An antibody Fv against a carrier domain from Coriobacteriales

A surface rich in carboxylates poses a chemical problem: these groups are well hydrated, and a binder that covers them must make up for the water it displaces. The site on this carrier domain-containing protein from Coriobacteriales is largely helical, with glutamate and aspartate interspersed among basic and nonpolar side chains.

The target sequence: MDKNELLATLAGLAKEAYKTDADITPDTTFDELGKGSMKMIALTSMIENELDAEVTVSEIMNMKTFGELVDRVAEEVEE

The starting Fv: VH: EVQLVESGGGLVQPGGSLRLSCAASGFTFSKYNMTWVRQAPGKGLEWVSYIMRLFGTTYYADSVKGRFTISRDNSKNTLYLQMNSLRAEDTAVYYCARAVRSRKAYFLDVWGQGTLVTVSS VL: DIQMTQSPSSLSASVGDRVTITCQASQDIEKNVNWYQQKPGKAPKLLIYDASKLHTGVPSRFSGSGSGTDFTFTISSLQPEDIATYYCQQYLSRRLTFGQGTKVEIK

Here is the predicted structure of the unmutated complex.
């Protein structure tokens, strides 16, 4: 999986979890998306289910940008 | 055996530049995230920067952002730290370290011996 | 940033003593803590990861425990070669942070 495919997949999951049609890019902040814990829980569940990557709500709460999430998931999807 | 060897440290005046190198051997360099950590004389450890194995994404401590650039050359098994606009507070021993992701764990398992950077008039 | 506060800053103990070092995180970091040993003039060395797991080749007298905000590192029977400074380090945030260190000396 290349970086663009991973970004597109994660952006799609985030749009669904945050119920938004806004473009999500690596520079998009979680402040812009909102830090509601239920939406973050939904996002982490989708990521685990779709990508078999275990990212916790606590981790996401300590991220500034969506690009940090992409990088975190990338640590687990390629050896 | 796995080794990391830093080089390029020395004495430099404030506002100057220096490039550190970290030569890796004994492992597949391209499969690991790489990190710089520094230690001012008599002080504790401070994370400086890391670079990911995938996509080459880079992260910096706020204290060095905009002045330092981490890079890697996988064909030469070498990690670099370009340091510009150096300040007295950048004086430290600079270590490179290999990062390992193991399930939920993330740790620095192999460290170099360090190279001393002194920023002084 | 997540701050890590170690206690004590330094200690002296006799060979064979049980040594305990604590580390407190500024927020809940689950088990995302490592412990490193740095002997004088040497690079740091990983001892404990994931709060309590021994890295390969680390003697069993070293141990770690804790979860959330409070973490403990223990040397069950201090040896002369354990003279070092010990650091906790969090990795919940991608901006890694270390505790200020605990210097351990022999009386």
């Amino acid at each position: 999986m290349d970086k663009n495919e991973l970004l597109a997949t994660l952006a799609g999951l985030a749009k669904e979890a945050y119920k938004t049609d806004a473009d999500i890019t690596p520079d998009t902040t979680f402040d812009e998306l909102g830090k509601g814990s239920m939406k973050m829980i939904a996002l982490t569940s989708m990521i685990e289910n779709e990508l078999d990557a275990e990212v916790t709500v606590s981790e996401i709460m300590n991220m500034k940008t969506f690009g940090e999430l992409v990088d975190r998931v990338a640590e687990e999807v390629e050896e | 055996e796995v080794q990391l060897v830093e080089s390029g440290g020395g004495l430099v005046q404030p506002g100057g530049s220096l490039r550190l190198s970290c030569a890796a051997s004994g492992f597949t360099f391209s499969k690991y995230n790489m990190t710089w950590v520094r230690q001012a004389p008599g002080k504790g450890l401070e994370w400086v920067s890391y670079i990911m194995r995938l996509f080459g994404t880079t992260y910096y401590a706020d204290s060095v952002k905009g002045r330092f650039t981490i890079s890697r050359d996988n064909s030469k098994n070498t990690l670099y730290l370009q340091m510009n606009s150096l300040r007295a507070e950048d004086t430290a021993v600079y270590y490179c370290a290999r990062a390992v992701r193991s399930r939920k764990a993330y740790f620095l398992d192999v460290w170099g011996q360090g190279t001393l950077v002194t920023v002084s008039s | 940033d997540i701050q890590m506060t170690q206690s004590p800053s330094s200690l002296s103990a006799s060979v064979g003593d049980r040594v305990t070092i604590t580390c407190q995180a500024s927020q809940d970091i689950e088990k995302n803590v490592n412990w490193y040993q740095q002997k004088p003039g040497k690079a740091p060395k990983l001892l404990i990861y994931d709060a309590s797991k021994l890295h390969t080749g680390v003697p069993s007298r070293f141990s770690g425990s804790g979860s959330g905000t409070d973490f403990t590192f223990t040397i069950s029977s201090l040896q002369p070669e354990d003279i070092a400074t010990y650091y906790c380090q969090q990795y919940l945030s991608r901006r890694l942070t270390f505790g200020q260190g605990t210097k351990v000396e022999i009386k």

All structures and binding effects described here are computed, and none is measured. Residues are numbered sequentially along each chain, not by an antibody convention. Binder residues carry the label VH or VL, and unlabelled residues belong to the target. In each round a script makes one substitution in the template, the best design so far.

Round 1. VL S93I alters a CDR-L3 serine that only grazes N62. The interaction made by this variant is predicted to lose strength against the template. No reliable pose emerges, so contacts cannot explain the loss, though a branched hydrocarbon may fit poorly beside this polar residue. The serine stays.

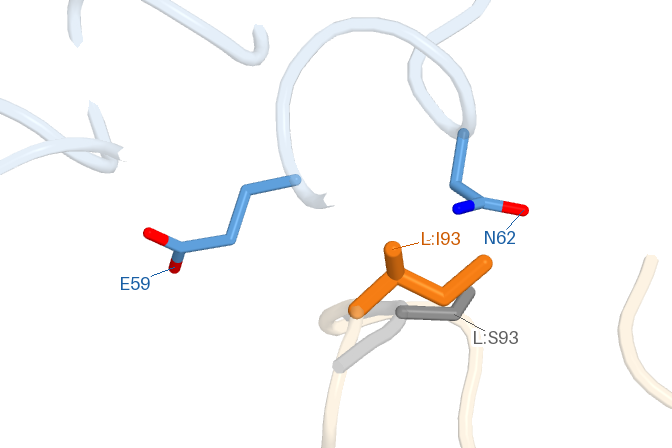
VL S93I is shown near target E59 and N62, with the old side chain gray, the new one orange and the target's residues blue. These views use one predicted model apiece and draw its polar contacts as dashes; some don't hold up in repeat predictions, and the text doesn't count them.

Round 2. VL L92D replaces the neighbouring leucine, which rests against S58 and E59. With this substitution, the binder is expected to grip the target worse. Its placement becomes uncertain. Aspartate plausibly gives up nonpolar contact while bringing a negative charge close to E59, and it is not adopted.

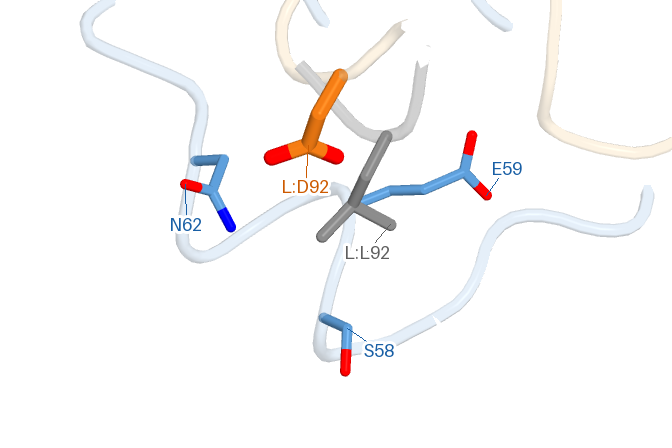
VL L92D, laid onto the template's pose, is shown with target S58, E59 and N62.

Round 3. VH L54I isomerizes a CDR-H2 leucine that touches A74. Assessed in the model, the binder outperforms the template. The isoleucine reaches E75 and E78 as well as A74, and VH M52 gains contact with E75. Branching nearer the backbone probably seats the side chain better along the helix, where even glutamates offer methylene groups to lie against. VH L54I enters the template.

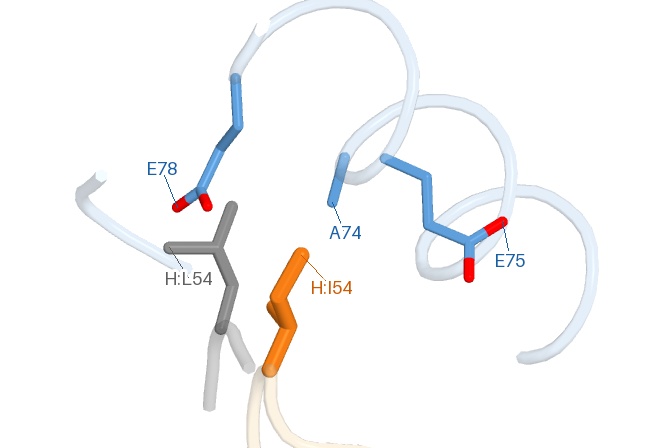
VH L54I is shown with target A74, E75 and E78.

Round 4. VH F55Y adds a hydroxyl to a CDR-H2 ring that lies against M1, K3 and A74. If it is engineered into this binder, the target is predicted to find it an essentially unchanged partner. The tyrosine hydrogen-bonds to the M1 backbone and contacts D2, K3 and A74, while VH T57 gains a hydrogen bond to K3. These bonds may only repay the cost of shedding water. The template keeps phenylalanine.

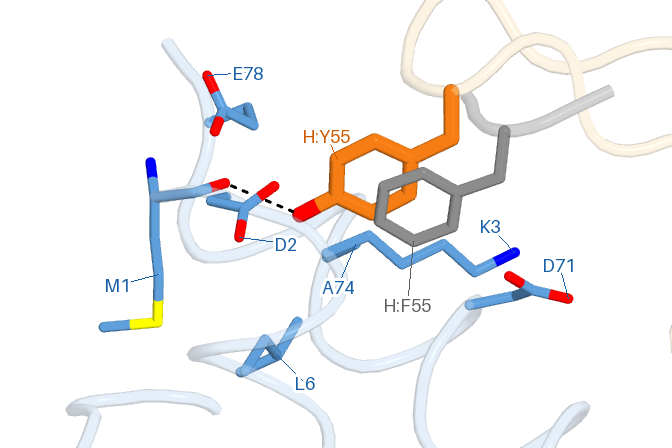
VH F55Y is shown among target residues including M1, D2, K3 and A74.

Round 5. VL L92H puts an imidazole in place of the leucine beside S58 and E59. With this substitution, the computed affinity for the target falls. The model settles on no dependable arrangement. Since aspartate also fares worse here, the position seems to value leucine's shape or nonpolar surface, beyond simply avoiding negative charge. Leucine is retained.

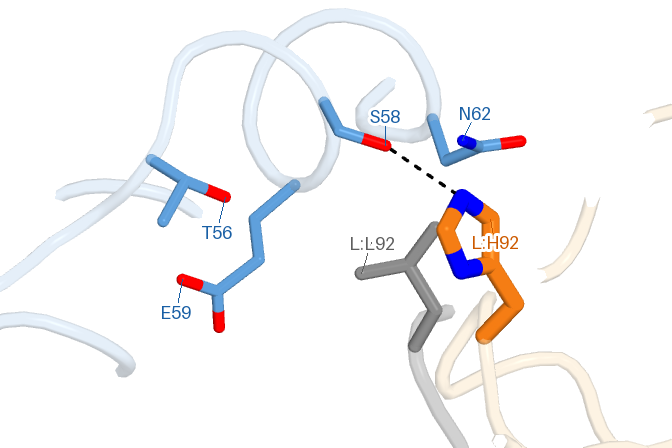
VL L92H is shown with target T56, S58, E59 and N62.

Round 6. VH F55G removes the side chain that meets M1, K3 and A74. The variant shows greatly reduced binding in the prediction, and no trustworthy pose is found. Glycine presumably leaves this patch uncovered and may also loosen the loop. The template is unchanged.

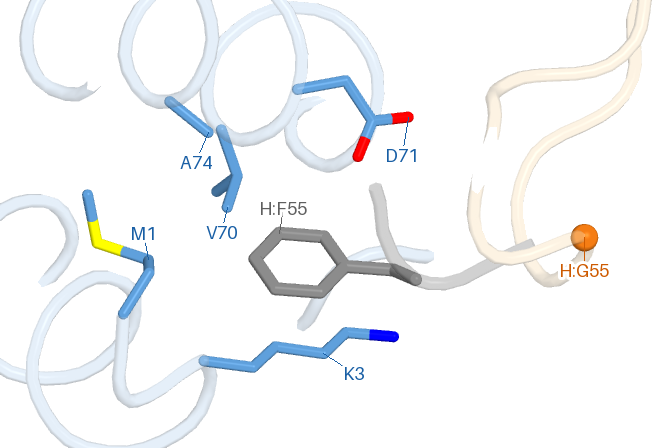
VH F55G, laid onto the template's pose, is shown with target M1, K3, V70, D71 and A74.

Round 7. VH T57S trims a methyl group from a CDR-H2 threonine that both touches D71 and hydrogen-bonds to it. The modelled interaction gains considerable strength over the template. Serine keeps the hydrogen bond and gives up the packing contact, which does not by itself explain so large a gain. Possibly the methyl crowds the carboxylate or restricts the hydroxyl's approach. VH T57S joins VH L54I in the template.

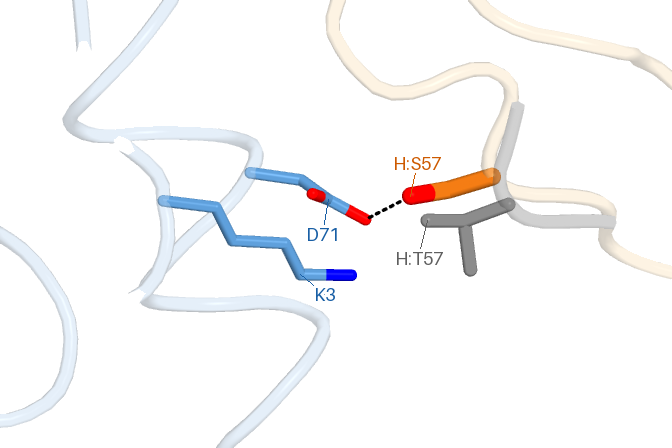
VH T57S is shown with target K3 and D71.

Round 8. VH M52H replaces a CDR-H2 methionine lying across D71 and E75. With this substitution, the binder is predicted to grip the target better. Histidine preserves both contacts and adds a hydrogen bond to E75. VH F55 now reaches V70, and VH Y59 bonds to the backbone of G67 and E68, although the VH N33 hydrogen bond to E75 and the VH K104 salt bridge with E54 disappear. A ring that can donate a hydrogen bond likely suits these acids better than a thioether does. VH M52H is carried forward.

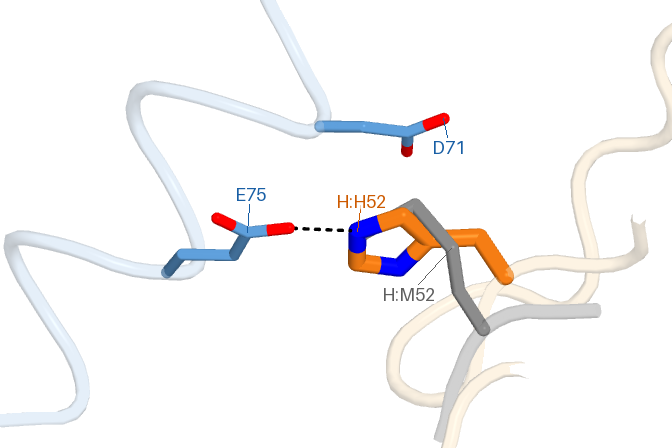
VH M52H is shown with target D71 and E75.

Round 9. VH R53Y exchanges a CDR-H2 arginine that forms a salt bridge with E78. Assessed by computation, the binder performs like the template. Tyrosine leans on E78 and hydrogen-bonds to it, suggesting that a positive charge is dispensable here. With nothing gained, arginine remains.

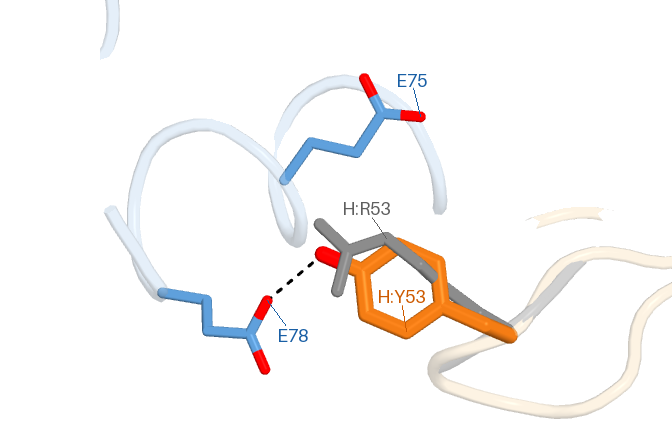
VH R53Y is shown with target E75 and E78.

Round 10. VH F55W enlarges the ring, which in the current template nestles among M1, K3, L6, V70 and A74. The target is expected to find this variant a far looser partner. Tryptophan keeps K3, L6 and A74 but loses M1 and V70; across the interface, VL I2 takes over contact with N62 from VL L92. The indole is probably too broad to seat as phenylalanine does, and it is set aside.

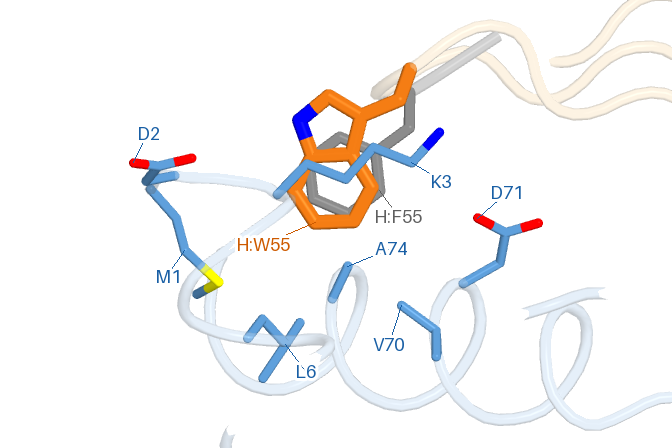
VH F55W is shown among target residues including M1, K3, L6, V70 and A74.

Round 11. VH F55L offers a smaller, aliphatic side chain to the same cluster of M1, K3, L6, V70 and A74. The predicted affinity falls sharply. Leucine touches K3, V70 and A74 but misses M1 and L6, and a new contact between VH Y59 and D71 does not compensate. Hydrophobicity alone appears insufficient without the ring's length and flat face. Phenylalanine stays.

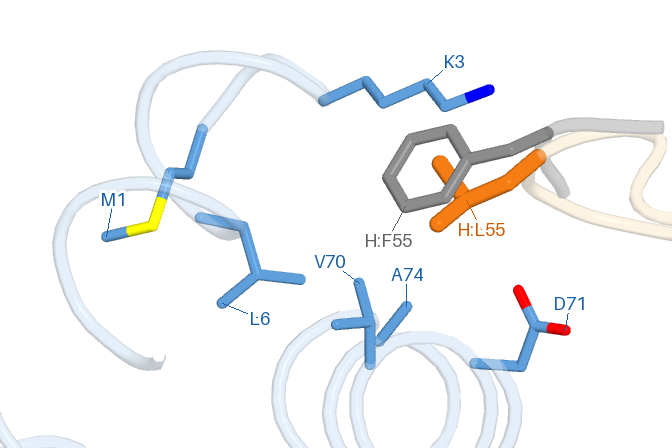
VH F55L is shown among target residues including M1, K3, L6, V70 and A74.

Round 12. VH R53H again replaces the arginine paired with E78. The variant shows essentially unchanged binding in the model. Histidine makes no lasting contact with the target, so the salt bridge seems to contribute little, perhaps because water serves E78 nearly as well. The template stands.

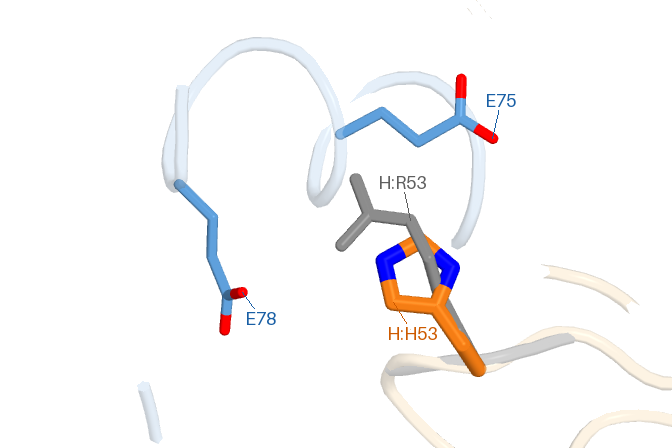
VH R53H is shown with target E75 and E78.

Round 13. VH I54Y substitutes an aromatic ring for the isoleucine that lies along A74, E75 and E78. The computed interaction loses much of its strength against the template. Tyrosine gives up those contacts and hydrogen-bonds to the M1 backbone. VH H52 trades its hold on E75 for a bond to the D71 backbone, and VH F55 loses M1, although VH K104 regains E54. The bulky ring apparently unsettles its neighbours in the loop. Isoleucine is kept.

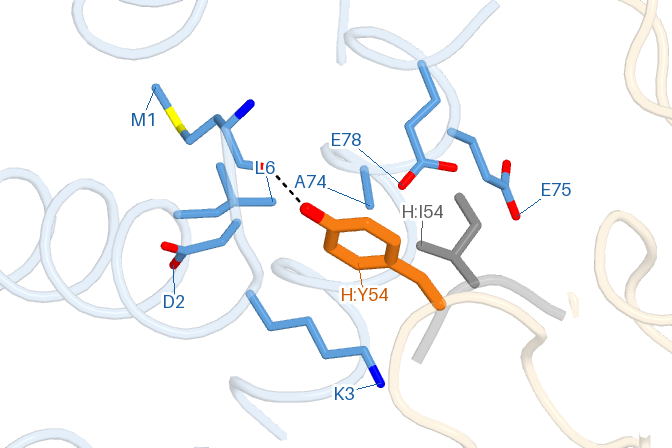
VH I54Y is shown among target residues including M1, A74, E75 and E78.

Round 14. VL R94I replaces a CDR-L3 arginine that pairs with E75 but sits near the like charge of R72. With this substitution, the binder is predicted to grip the target worse. Isoleucine rests against E68. VH N33 regains its bond to E75, while VH R101 comes against R72 and loses its salt bridges with E76 and E79. The lost ion pairs probably outweigh any relief from repulsion, and the arginine is retained.

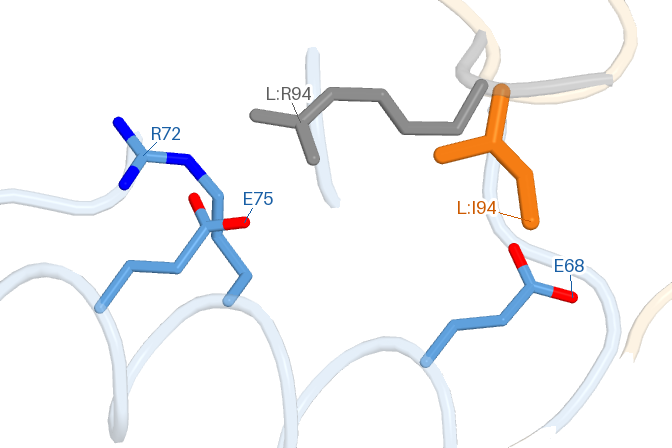
VL R94I is shown with target E68, R72 and E75.

Round 15. VH F55Q brings an amide to the place where phenylalanine meets M1, K3, L6, V70 and A74. In the model, the binder underperforms the template by a wide margin. Its pose is unresolved, but a flexible polar chain is plausibly a poor match for this mostly nonpolar patch. The substitution is dropped.

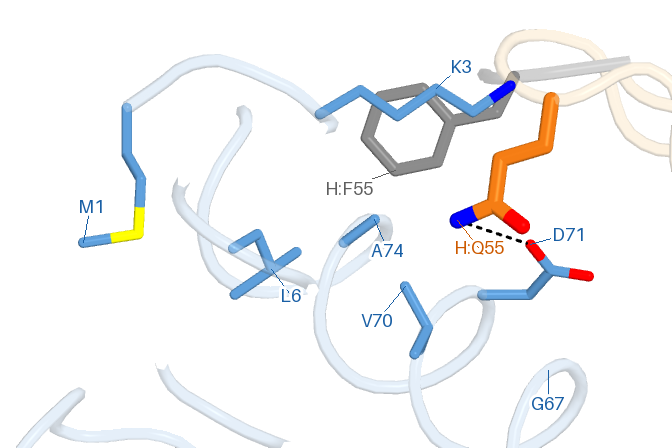
VH F55Q is shown among target residues including M1, K3, L6, V70 and A74.

Round 16. VH F55P replaces the same phenylalanine, and its contacts from M1 to A74, with a ring tied to the backbone. The target is predicted to find this variant a much looser partner. Proline merely brushes K3. VH I54 moves from A74 to K3 and VH H52 releases E75, while VH H52 and VH R53 bond to the backbone of D71 and A74, respectively. Proline likely both vacates the patch and reshapes the loop, so the template is unchanged.

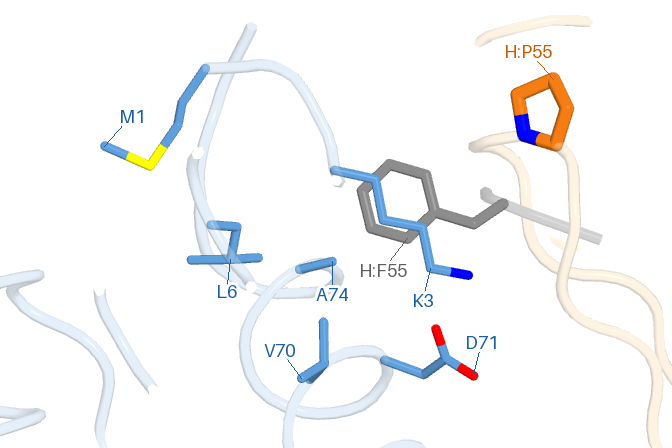
VH F55P is shown among target residues including M1, K3, L6, V70 and A74.

Round 17. VL R95S shortens a CDR-L3 arginine that forms a salt bridge with E68 and lies against K64 despite their like charges. The modelled affinity falls. Serine holds no stable contact, and VH R101 shifts toward R72, losing its packing against E75 and its salt bridges with E76 and E79. The arginine's reach and charge seem to help position the binder, and it stays.

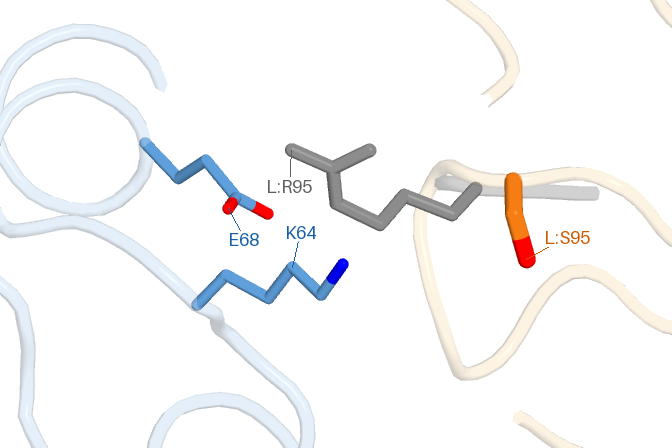
VL R95S is shown with target K64 and E68.

The best design carries VH M52H/L54I/T57S. It is predicted to bind far better than the starting Fv, with a confidently modelled interface.

Its sequence: VH: EVQLVESGGGLVQPGGSLRLSCAASGFTFSKYNMTWVRQAPGKGLEWVSYIHRIFGSTYYADSVKGRFTISRDNSKNTLYLQMNSLRAEDTAVYYCARAVRSRKAYFLDVWGQGTLVTVSS VL: DIQMTQSPSSLSASVGDRVTITCQASQDIEKNVNWYQQKPGKAPKLLIYDASKLHTGVPSRFSGSGSGTDFTFTISSLQPEDIATYYCQQYLSRRLTFGQGTKVEIK

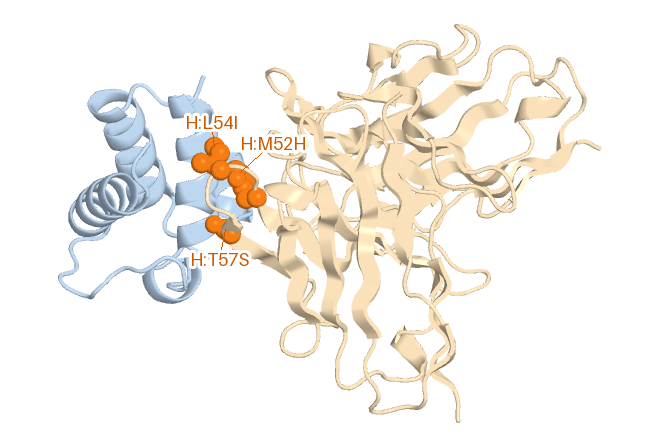
The whole final complex is shown with the target pale blue, the binder pale orange and the side chains that differ from the start as orange spheres.

The predictions favor a closely fitted CDR-H2. VH 55 needs a six-membered aromatic ring against M1, K3, L6, V70 and A74: phenylalanine serves, and tyrosine matches it in an earlier template, whereas larger, smaller or nonaromatic replacements fare far worse. VH 54 favors isoleucine along A74, E75 and E78, over leucine and especially tyrosine. The acids D71 and E75 are best met by compact hydrogen-bond donors, serine at VH 57 and histidine at VH 52. VH 53 tolerates arginine, tyrosine or histidine.

In CDR-L3, the predictions favor leucine at VL 92 over aspartate or histidine, serine at VL 93 over isoleucine, and arginines at VL 94 and VL 95 paired with E75 and E68. VH Y59 and VH R101 also engage the acidic helix, though neither is varied. The changes to avoid are those that disturb the fit at VH 54 and VH 55 or remove the CDR-L3 arginines, even where they lie near a like charge.